Nanobody design review: a PepSY domain-containing protein

A lone aspartate, at the start of a helix, is the only acidic residue in the site considered here, on a PepSY domain-containing protein from Rhizobiaceae. The helix continues through a largely hydrophobic stretch, flanked by a short strand and loops. Structures and outcomes alike come from computer modelling, and nothing has been measured.

Target: MAAALLLAGCQSAPESRTTARPSRQAAPADLQLICANAVVPRAAGARIRPTRSSQIDARRYSVDVDAGGRKFNCIIDTSGRVRSVRPA

Starting nanobody: QVQLQESGGGLVAAGGSLRLSCAASGNVSSIIIVGWYRQAPGKERELVASITVRGGTNYADSVKGRFTISRDNAKNTVYLAMASLKPEDTAVYYCAAIARGGTAGLASKRDLVSYWGQGTQVTVSS

In silico complex, binder last:
């Protein structure tokens, strides 16, 4: 009886009810295309495909791009300015 | 369909300036990127500058600080202001657009360009 009351009171575990963080959003299609275009100079004429993307923060996305089996990562801001393109 | 019309090319002395214009017509709402490319004699076509529908710009290292790309949305026109011109800038300059849906099925394309203009010659005399 007393033990049941203690368990019901303070032990409402906070951890299981944590509000889920906003899910990472894929980059909008135009930003993915802008990243793919930024890879073209490094692709040596290979076929280019954006493969995965996710939002990093309020102003930036990470976009993975495949160029003929070579992998690149593109960081792009919401204005469409490419911040970096690196081999991945 | 999108049509691109370049203008503003010509002959200019080294150190001079020119402004190229690229007017877009047709289904302009599909355009994501407008870029300027150039091809000098004996060289491959290379990207010079681009501007996105969201306003982001990119430049080739060889033109940074000398060339400026800009857009007038009311006129559907993209400009390339070229300053401090050098003989090495001599080329045919092409306007190019990358459009939504233009990359689907790009099995054999070397670039993502959906539409090309006809080209305008820029000649910089020494």
């Amino acid at each position: 009886m007393a033990a049941a009351l203690l368990l019901a009171g303070c032990q409402s575990a906070p951890e299981s009810r944590t509000t889920a963080r906003p899910s990472r959003q894929a980059a909008p299609a135009d930003l993915q295309l802008i990243c793919a275009n930024a890879v073209v100079p490094r692709a040596a004429g290979a076929r280019i495909r954006p493969t995965r993307s996710s939002q990093i923060d309020a102003r930036r996305y990470s976009v993975d791009v495949d160029a003929g089996g070579r992998k690149f990562n593109c960081i792009i801001d919401t204005s469409g300015r490419v911040r970096s393109v690196r081999p991945a | 369909q999108v049509q691109l019309q370049e203008s503003g090319g010509g002959l200019v002395a080294a150190g001079g300036s020119l402004r190229l214009s690229c007017a877009a017509s047709g289904n302009v709402s599909s355009i994501i990127i407008v870029g300027w490319y150039r091809q000098a004699p004996g060289k491959e076509r290379e990207l010079v500058a681009s501007i996105t529908v969201r306003g982001g710009t990119n430049y080739a290292d060889s033109v940074k600080g000398r060339f400026t790309i800009s857009r007038d949305n009311a006129k559907n026109t993209v400009y390339l202001a070229m300053a401090s011109l050098k003989p090495e800038d001599t080329a045919v300059y092409y306007c190019a657009a990358i459009a939504r849906g233009g990359t689907a099925g790009l099995a054999s394309k070397r670039d993502l360009v959906s539409y090309w203009g006809q080209g305008t010659q820029v000649t910089v005399s020494s």

Numbering is sequential along each chain, with no antibody scheme. Swapped residues always belong to the nanobody, and the residues they touch belong to the target. Each variant is compared with the parent sequence, the best design so far, and its swaps are dropped unless stated otherwise.

The first variant swaps asparagine 58 to histidine, isoleucine 98 to proline and leucine 112 to threonine. Asn58 grazes Gly80 and Val82, Ile98 packs against Leu33 and Asn37, and Leu112 covers Ala36, Asn37 and Val40. Predicted affinity decreases. No reliable pose emerges, perhaps because CDR3 gives up hydrophobic cover of the target helix.

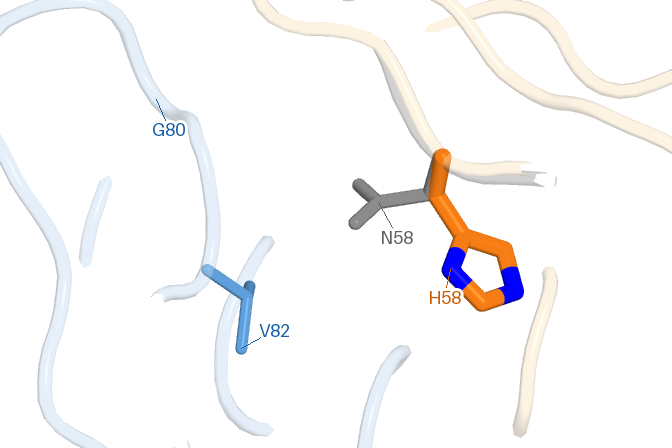
Asparagine 58 to histidine, overlaid on the parent pose near Gly80 and Val82, with the old side chain gray, the new one orange and target residues blue. Dashes in these pictures mark polar contacts in a single prediction; the text goes by what most predictions agree on, which may be fewer bonds.

Alanine 107 to leucine and lysine 109 to serine change CDR3 residues that only brush the target, at Arg47 and at Gly45 and Ala46 respectively. The variant is predicted to bind worse. Leu107 forms a backbone hydrogen bond with Ile48 and Ser109 meets Val40, but the nanobody's Thr52 leaves Gly80. These contacts do not clearly explain the result.

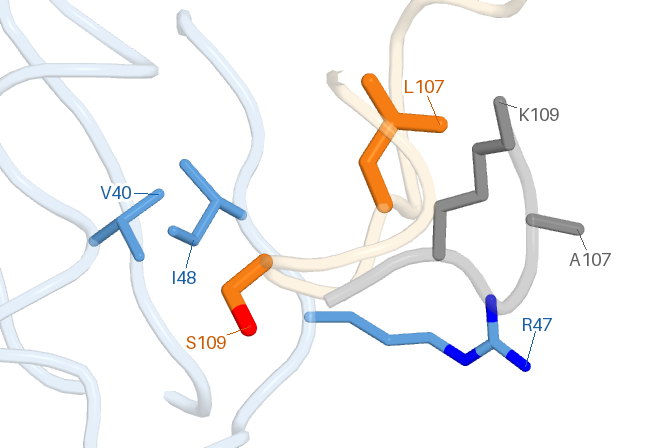
Lysine 109 to serine and alanine 107 to leucine, with target Val40, Arg47 and Ile48.

Arginine 54 to lysine comes with isoleucine 98 to proline and arginine 110 to isoleucine. Arg54 forms a salt bridge with Asp30, touches Leu31 and Ser79, and hydrogen-bonds to the Thr78 backbone. Ile98 lies on the helix and Arg110 on Gly45. The combination is predicted to be harmful, and its placement is uncertain. Proline, which restricts the backbone, is a suspect shared with the first variant.

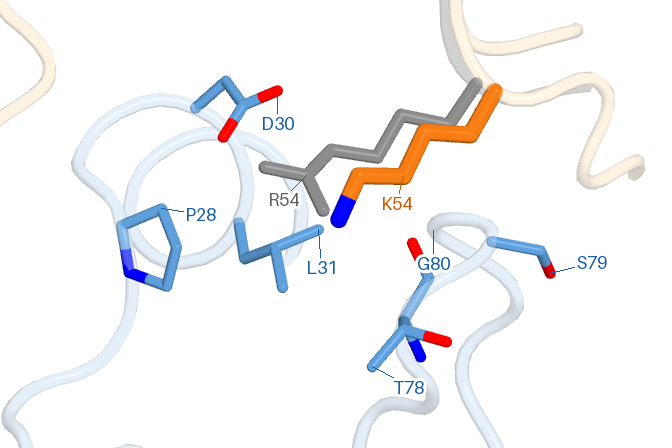
Arginine 54 to lysine, overlaid on the parent pose near target Asp30, Leu31, Thr78 and Ser79.

The next swaps are isoleucine 32 to phenylalanine and threonine 52 to glutamate. Ile32, in CDR1, rests on Asp30 and Ile34. Thr52, in CDR2, sits against Ile34 and Gly80 and hydrogen-bonds to the Ser79 backbone. The result is a large predicted loss, without a dependable pose. Both replacements are bigger and may crowd the area around the target's Ile34.

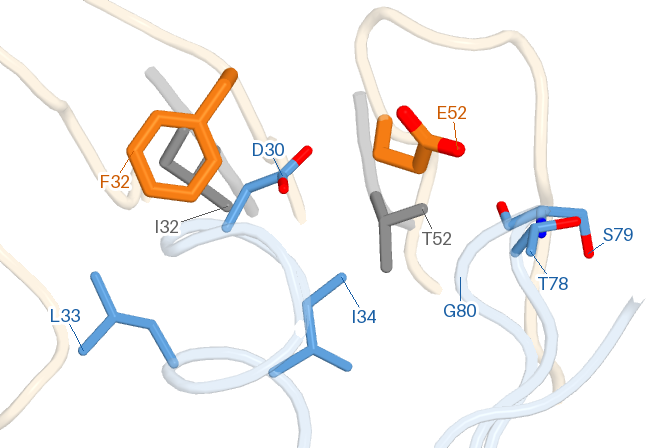
Threonine 52 to glutamate and isoleucine 32 to phenylalanine, with target Asp30, Ile34 and Ser79.

Isoleucine 32 to alanine and threonine 52 to phenylalanine revisit the same contacts on either side of the target's Ile34. Predicted affinity decreases sharply, and the model cannot place the nanobody with confidence. Alanine offers less packing surface, while phenylalanine adds bulk and removes a hydroxyl. Either could be responsible.

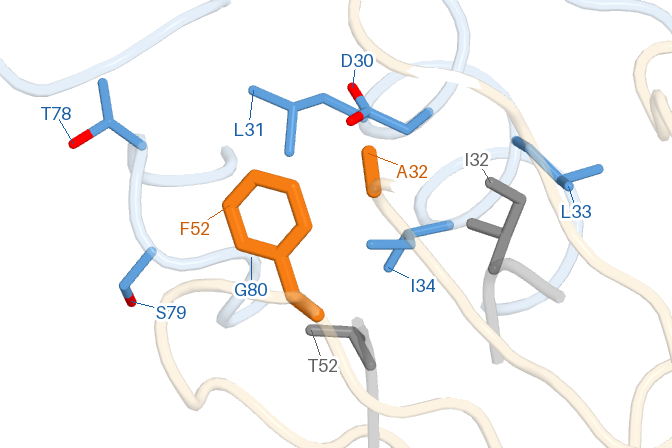
Threonine 52 to phenylalanine and isoleucine 32 to alanine, with target Asp30, Ile34 and Gly80.

Threonine 52 to leucine and leucine 112 to alanine alter the bond partner of Ser79 and the residue covering Ala36, Asn37 and Val40. They are predicted to destabilize the complex greatly. The pose is unresolved, but all the larger residues tried at 52 accompany heavy predicted losses, suggesting little room there.

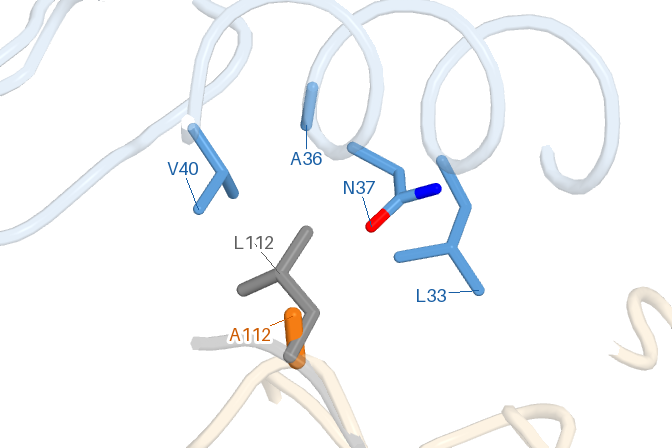
Leucine 112 to alanine, overlaid on the parent pose near target Ala36, Asn37 and Val40.

Glycine 55 to asparagine and alanine 107 to tyrosine replace small residues that skim Ser79 and Arg47, respectively. The pair is predicted to be harmless but no better, so the parent sequence stays. Asn55 still only skims Ser79, while Tyr107 reaches Leu33 and Pro50. There is apparently room for a ring, though filling it brings no evident benefit.

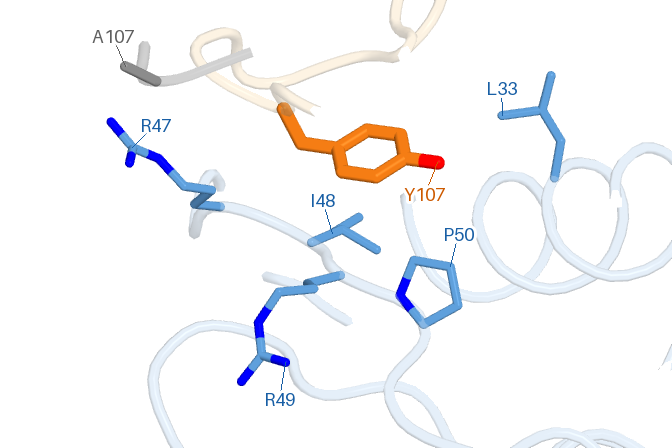
Alanine 107 to tyrosine, with target Leu33, Arg47 and Pro50.

Glycine 56 to phenylalanine is paired with leucine 112 to glutamate. Gly56 bonds backbone to backbone with Ser79, and Leu112 lies on the helix. This variant is predicted to bind worse and has no trustworthy pose. Losing glycine's flexibility may strain the CDR2 turn, and a charge probably suits Ala36 and Val40 poorly.

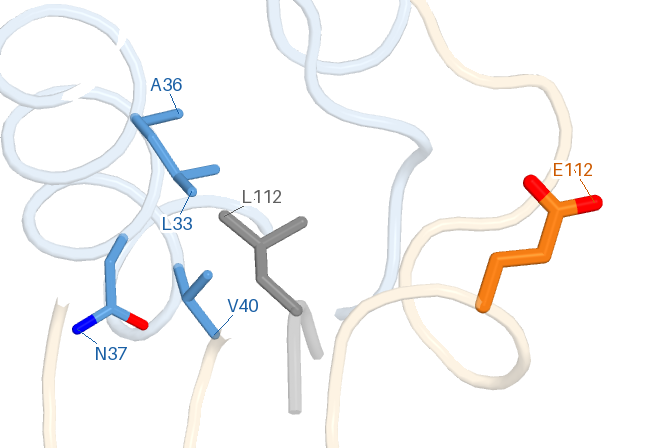
Leucine 112 to glutamate, overlaid on the parent pose near target Ala36, Asn37 and Val40.

Arginine 110 to asparagine and leucine 112 to tryptophan change the residues over Gly45 and over Ala36, Asn37 and Val40. A predicted loss follows. Trp112 keeps the same partners, Asn110 makes no lasting contact, and the nanobody's Ile98 comes off Leu33. Asparagine may be too short, or the indole may displace its neighbour.

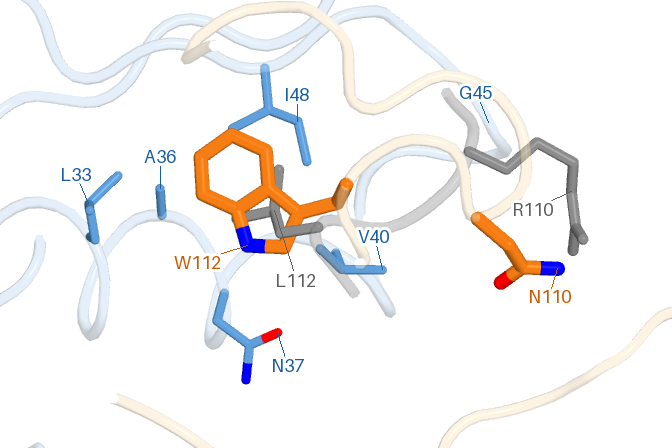
Leucine 112 to tryptophan and arginine 110 to asparagine, with target Ala36, Asn37, Val40 and Gly45.

Threonine 52 to serine and arginine 54 to lysine involve the backbone bonds to Ser79 and Thr78, the packing around Ile34 and Leu31, and the Asp30 salt bridge. Predicted affinity increases greatly, and this variant becomes the parent sequence. Ser52 touches Ile34, while Lys54 touches Leu31 and Gly80. The pose shifts: the nanobody's Tyr37 and Leu47 reach Val40, its Ser50 hydrogen-bonds to Asn37, and its Gly56 releases Ser79. Slimmer side chains may let the nanobody settle better despite the lost bonds, though neither swap is tested alone.

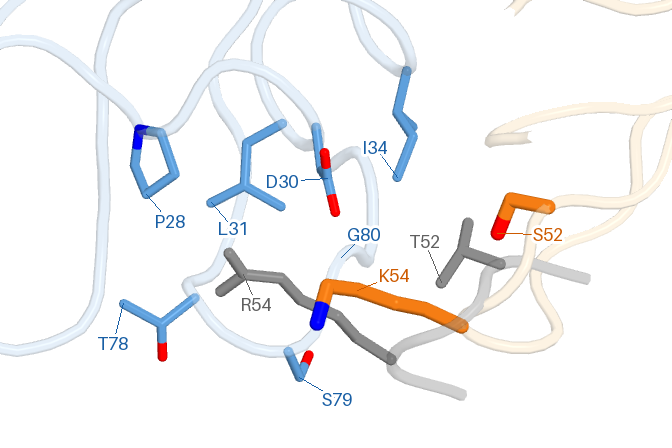
Arginine 54 to lysine and threonine 52 to serine, with target Asp30, Leu31, Ile34 and Gly80.

Lysine 54 to arginine is combined with leucine 106 to valine. Lys54 lies against Leu31 and Gly80, and Leu106 has no consistent contact. The variant is predicted to bind much worse. Arg54 recovers its original contacts, including Asp30, and Val106 stays clear. In the shifted pose, however, the nanobody's Arg100 loses its own salt bridge to Asp30, and its Tyr37 and Leu47 leave Val40. The two arginines may compete for the aspartate, although valine could also contribute.

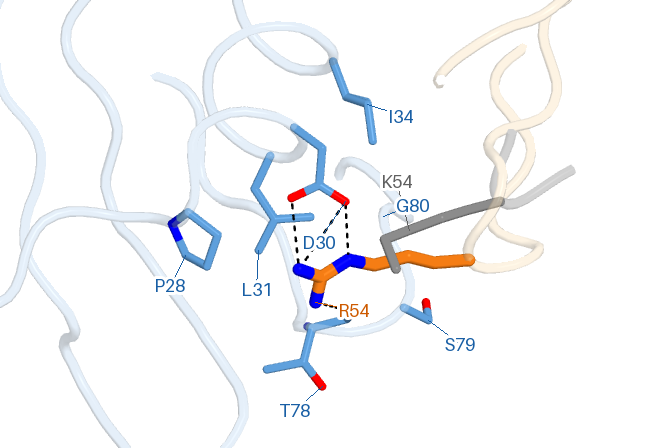
Lysine 54 to arginine, with target Asp30, Leu31, Thr78 and Ser79.

Serine 50 to asparagine, aspartate 111 to serine and leucine 112 to isoleucine are tried together. Ser50 hydrogen-bonds to Asn37, Asp111 brushes Arg47, and Leu112 now touches Ala36, Asn37 and Ile48. There is a large predicted gain, and all three swaps join the parent sequence. Asn50 only grazes Asn37, Ser111 has no stable contact, and Ile112 keeps Ala36 and Asn37. The benefit may come from another shift in pose, in which the nanobody's Tyr37 trades Val40 for a hydrogen bond to Asn37, and its Ser52 and Gly56 bond to the Ser79 backbone.

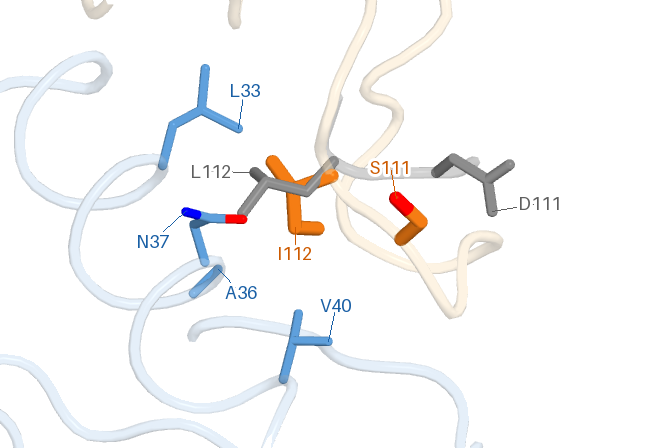
Leucine 112 to isoleucine and aspartate 111 to serine, with target Ala36, Asn37 and Val40.

Another variant swaps lysine 54 to histidine, threonine 57 to glutamine and asparagine 58 to isoleucine. Lys54 rests on Ser79 and Thr57 skims Arg81. Asn58 now hydrogen-bonds to the Gly80 and Val82 backbones and packs against Arg81 and Val82. The swaps are predicted to destabilize the complex. His54 bonds to the Ser79 backbone, Gln57 sits free, and Ile58 moves to Asn37, Ala38 and Pro41. The nanobody's Tyr37, Ser52 and Gly56 lose their hydrogen bonds, plausibly because isoleucine lacks the amide that held CDR2 to the target loop.

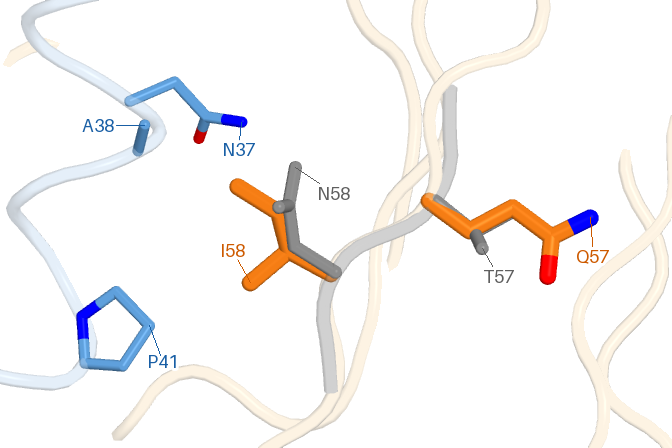
Asparagine 58 to isoleucine and threonine 57 to glutamine, with target Asn37, Ala38 and Pro41.

Serine 52 to threonine, glycine 56 to phenylalanine and leucine 106 to phenylalanine change both partners of the Ser79 backbone and a residue now lying on Leu33 and Pro50. Predicted affinity decreases steeply. Thr52 touches Ile34, Phe56 spreads over Ser79, Gly80 and Arg81, and Phe106 hardly reaches Leu33. The Ser79 bonds disappear, as does the bond from the nanobody's Asn58 to Gly80. Added bulk seems a poor substitute for close backbone pairing.

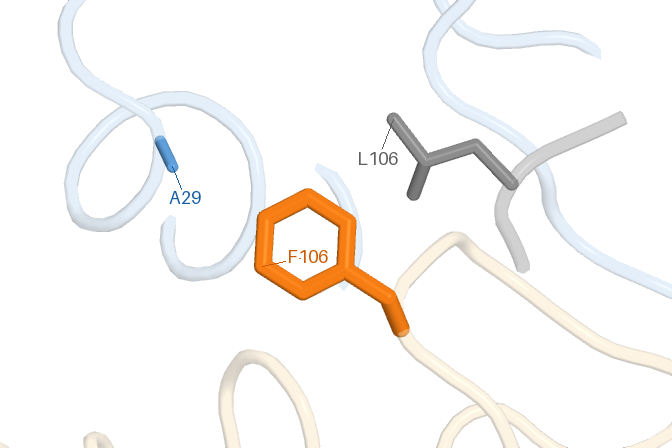
Leucine 106 to phenylalanine, with target Ala29.

Isoleucine 32 to aspartate and leucine 106 to isoleucine affect residues flanking the target's Leu33, with Ile32 also touching Asp30 and Leu106 touching Pro50. The pair is predicted to be very harmful, and no convincing pose is found. Repulsion between the new aspartate and the target's Asp30 is plausible, though altered branching at 106 may matter too.

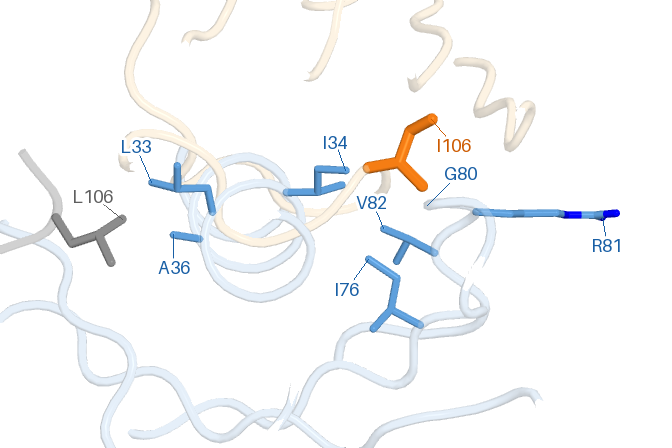
Leucine 106 to isoleucine, overlaid on the parent pose near target Leu33, Ile34 and Ala36.

Serine 52 to aspartate, lysine 54 to histidine and arginine 100 to lysine come next. Ser52 bonds to Ser79, Lys54 leans on it, and Arg100 forms a salt bridge with Asp30. The predicted loss is large. His54 bonds to the Ser79 backbone and touches Gly80, but Asp52 and Lys100 merely graze Ile34 and Asp30. The nanobody shifts, losing hydrogen bonds from its Tyr37, Gly56 and Asn58. Aspartate probably cannot replace serine as a donor, and lysine may grip Asp30 less well than arginine.

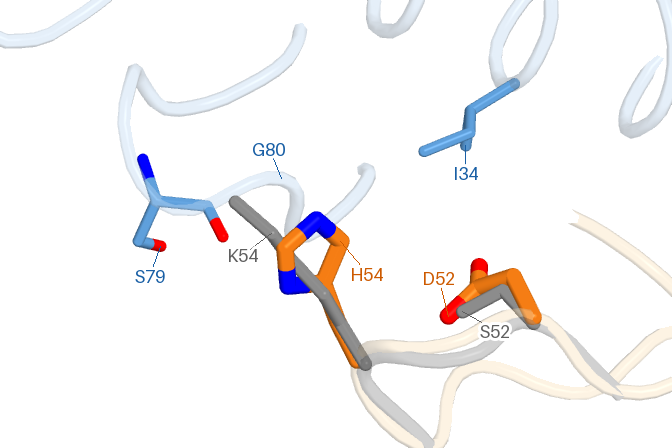
Lysine 54 to histidine and serine 52 to aspartate, with target Ile34, Ser79 and Gly80.

Isoleucine 32 to valine and asparagine 58 to serine shorten the residues on Asp30 and Leu33 and on the Gly80 to Val82 loop. The variant is predicted to bind far worse. Val32 keeps its partners and adds Ile34, but Ser58 loses steady contact, and the hydrogen bonds from the nanobody's Tyr37, Ser52 and Gly56 go as the pose shifts. The same bonds vanish with Ile58, which suggests that Asn58 anchors this arrangement.

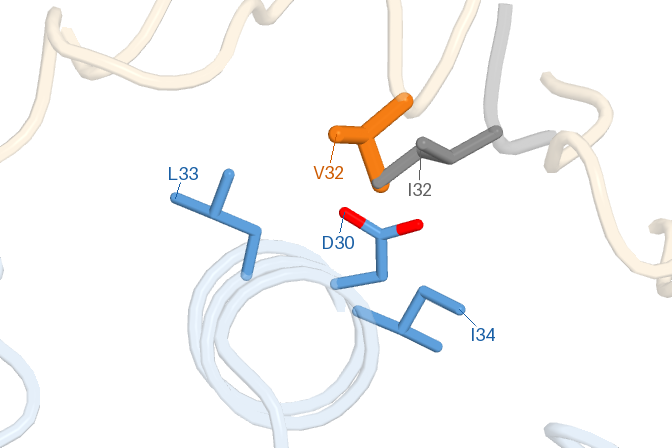
Isoleucine 32 to valine, with target Asp30, Leu33 and Ile34.

Isoleucine 33 to tyrosine and isoleucine 98 to leucine change the residues on the target's Ile34 and Asn37, respectively. They are predicted to destabilize the complex strongly. Tyr33 keeps Ile34 and gains a hydrogen bond to Asn37, while Leu98 moves to Leu33. The nanobody's Lys109 loses its backbone bond to Ile48, so reshaping this area may pull CDR3 off the target strand.

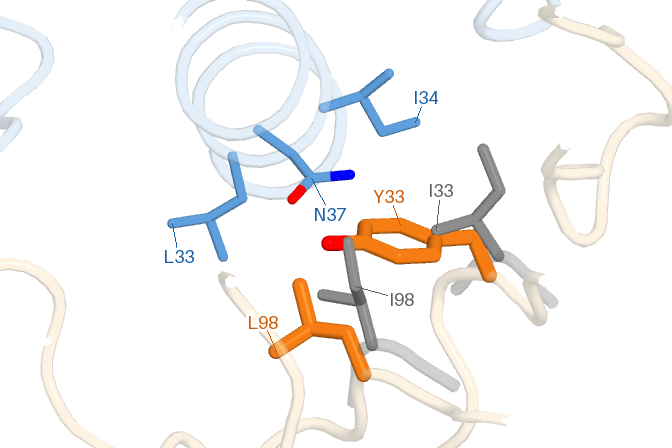
Isoleucine 33 to tyrosine and isoleucine 98 to leucine, with target Leu33, Ile34 and Asn37.

The best design carries Asn50, Ser52, Lys54, Ser111 and Ile112. It is predicted to bind far better than the start, with a confidently modelled interface.

Final nanobody: QVQLQESGGGLVAAGGSLRLSCAASGNVSSIIIVGWYRQAPGKERELVANISVKGGTNYADSVKGRFTISRDNAKNTVYLAMASLKPEDTAVYYCAAIARGGTAGLASKRSIVSYWGQGTQVTVSS

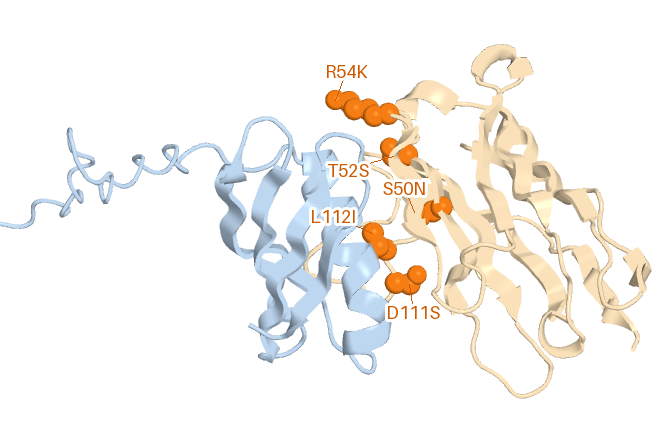
The final complex, target pale blue and nanobody pale orange, with side chains that differ from the start as orange spheres.

On the target helix, the predictions favor medium-sized aliphatic side chains: Ile32, Ile33, Ile98, Leu106 and Ile112 together cover Leu33, Ile34, Ala36 and Asn37. The helix's polar groups have their own partners, with the nanobody's Arg100 on Asp30 and its framework Tyr37 on Asn37. Along the target's Gly45 to Ile48 stretch, the nanobody's Ala107, Lys109 and Arg110 hydrogen-bond to backbone.

At the target's Ser79 to Val82 loop, the predictions favor a close-fitting CDR2, with a small hydroxyl at 52, lysine at 54, glycine at 56 and an amide at 58. They disfavor bulk at 52 or 56, a second arginine reaching Asp30, acidic residues at 32, 52 or 112, and proline at 98. Every variant combines swaps, so these single-position preferences remain inferences.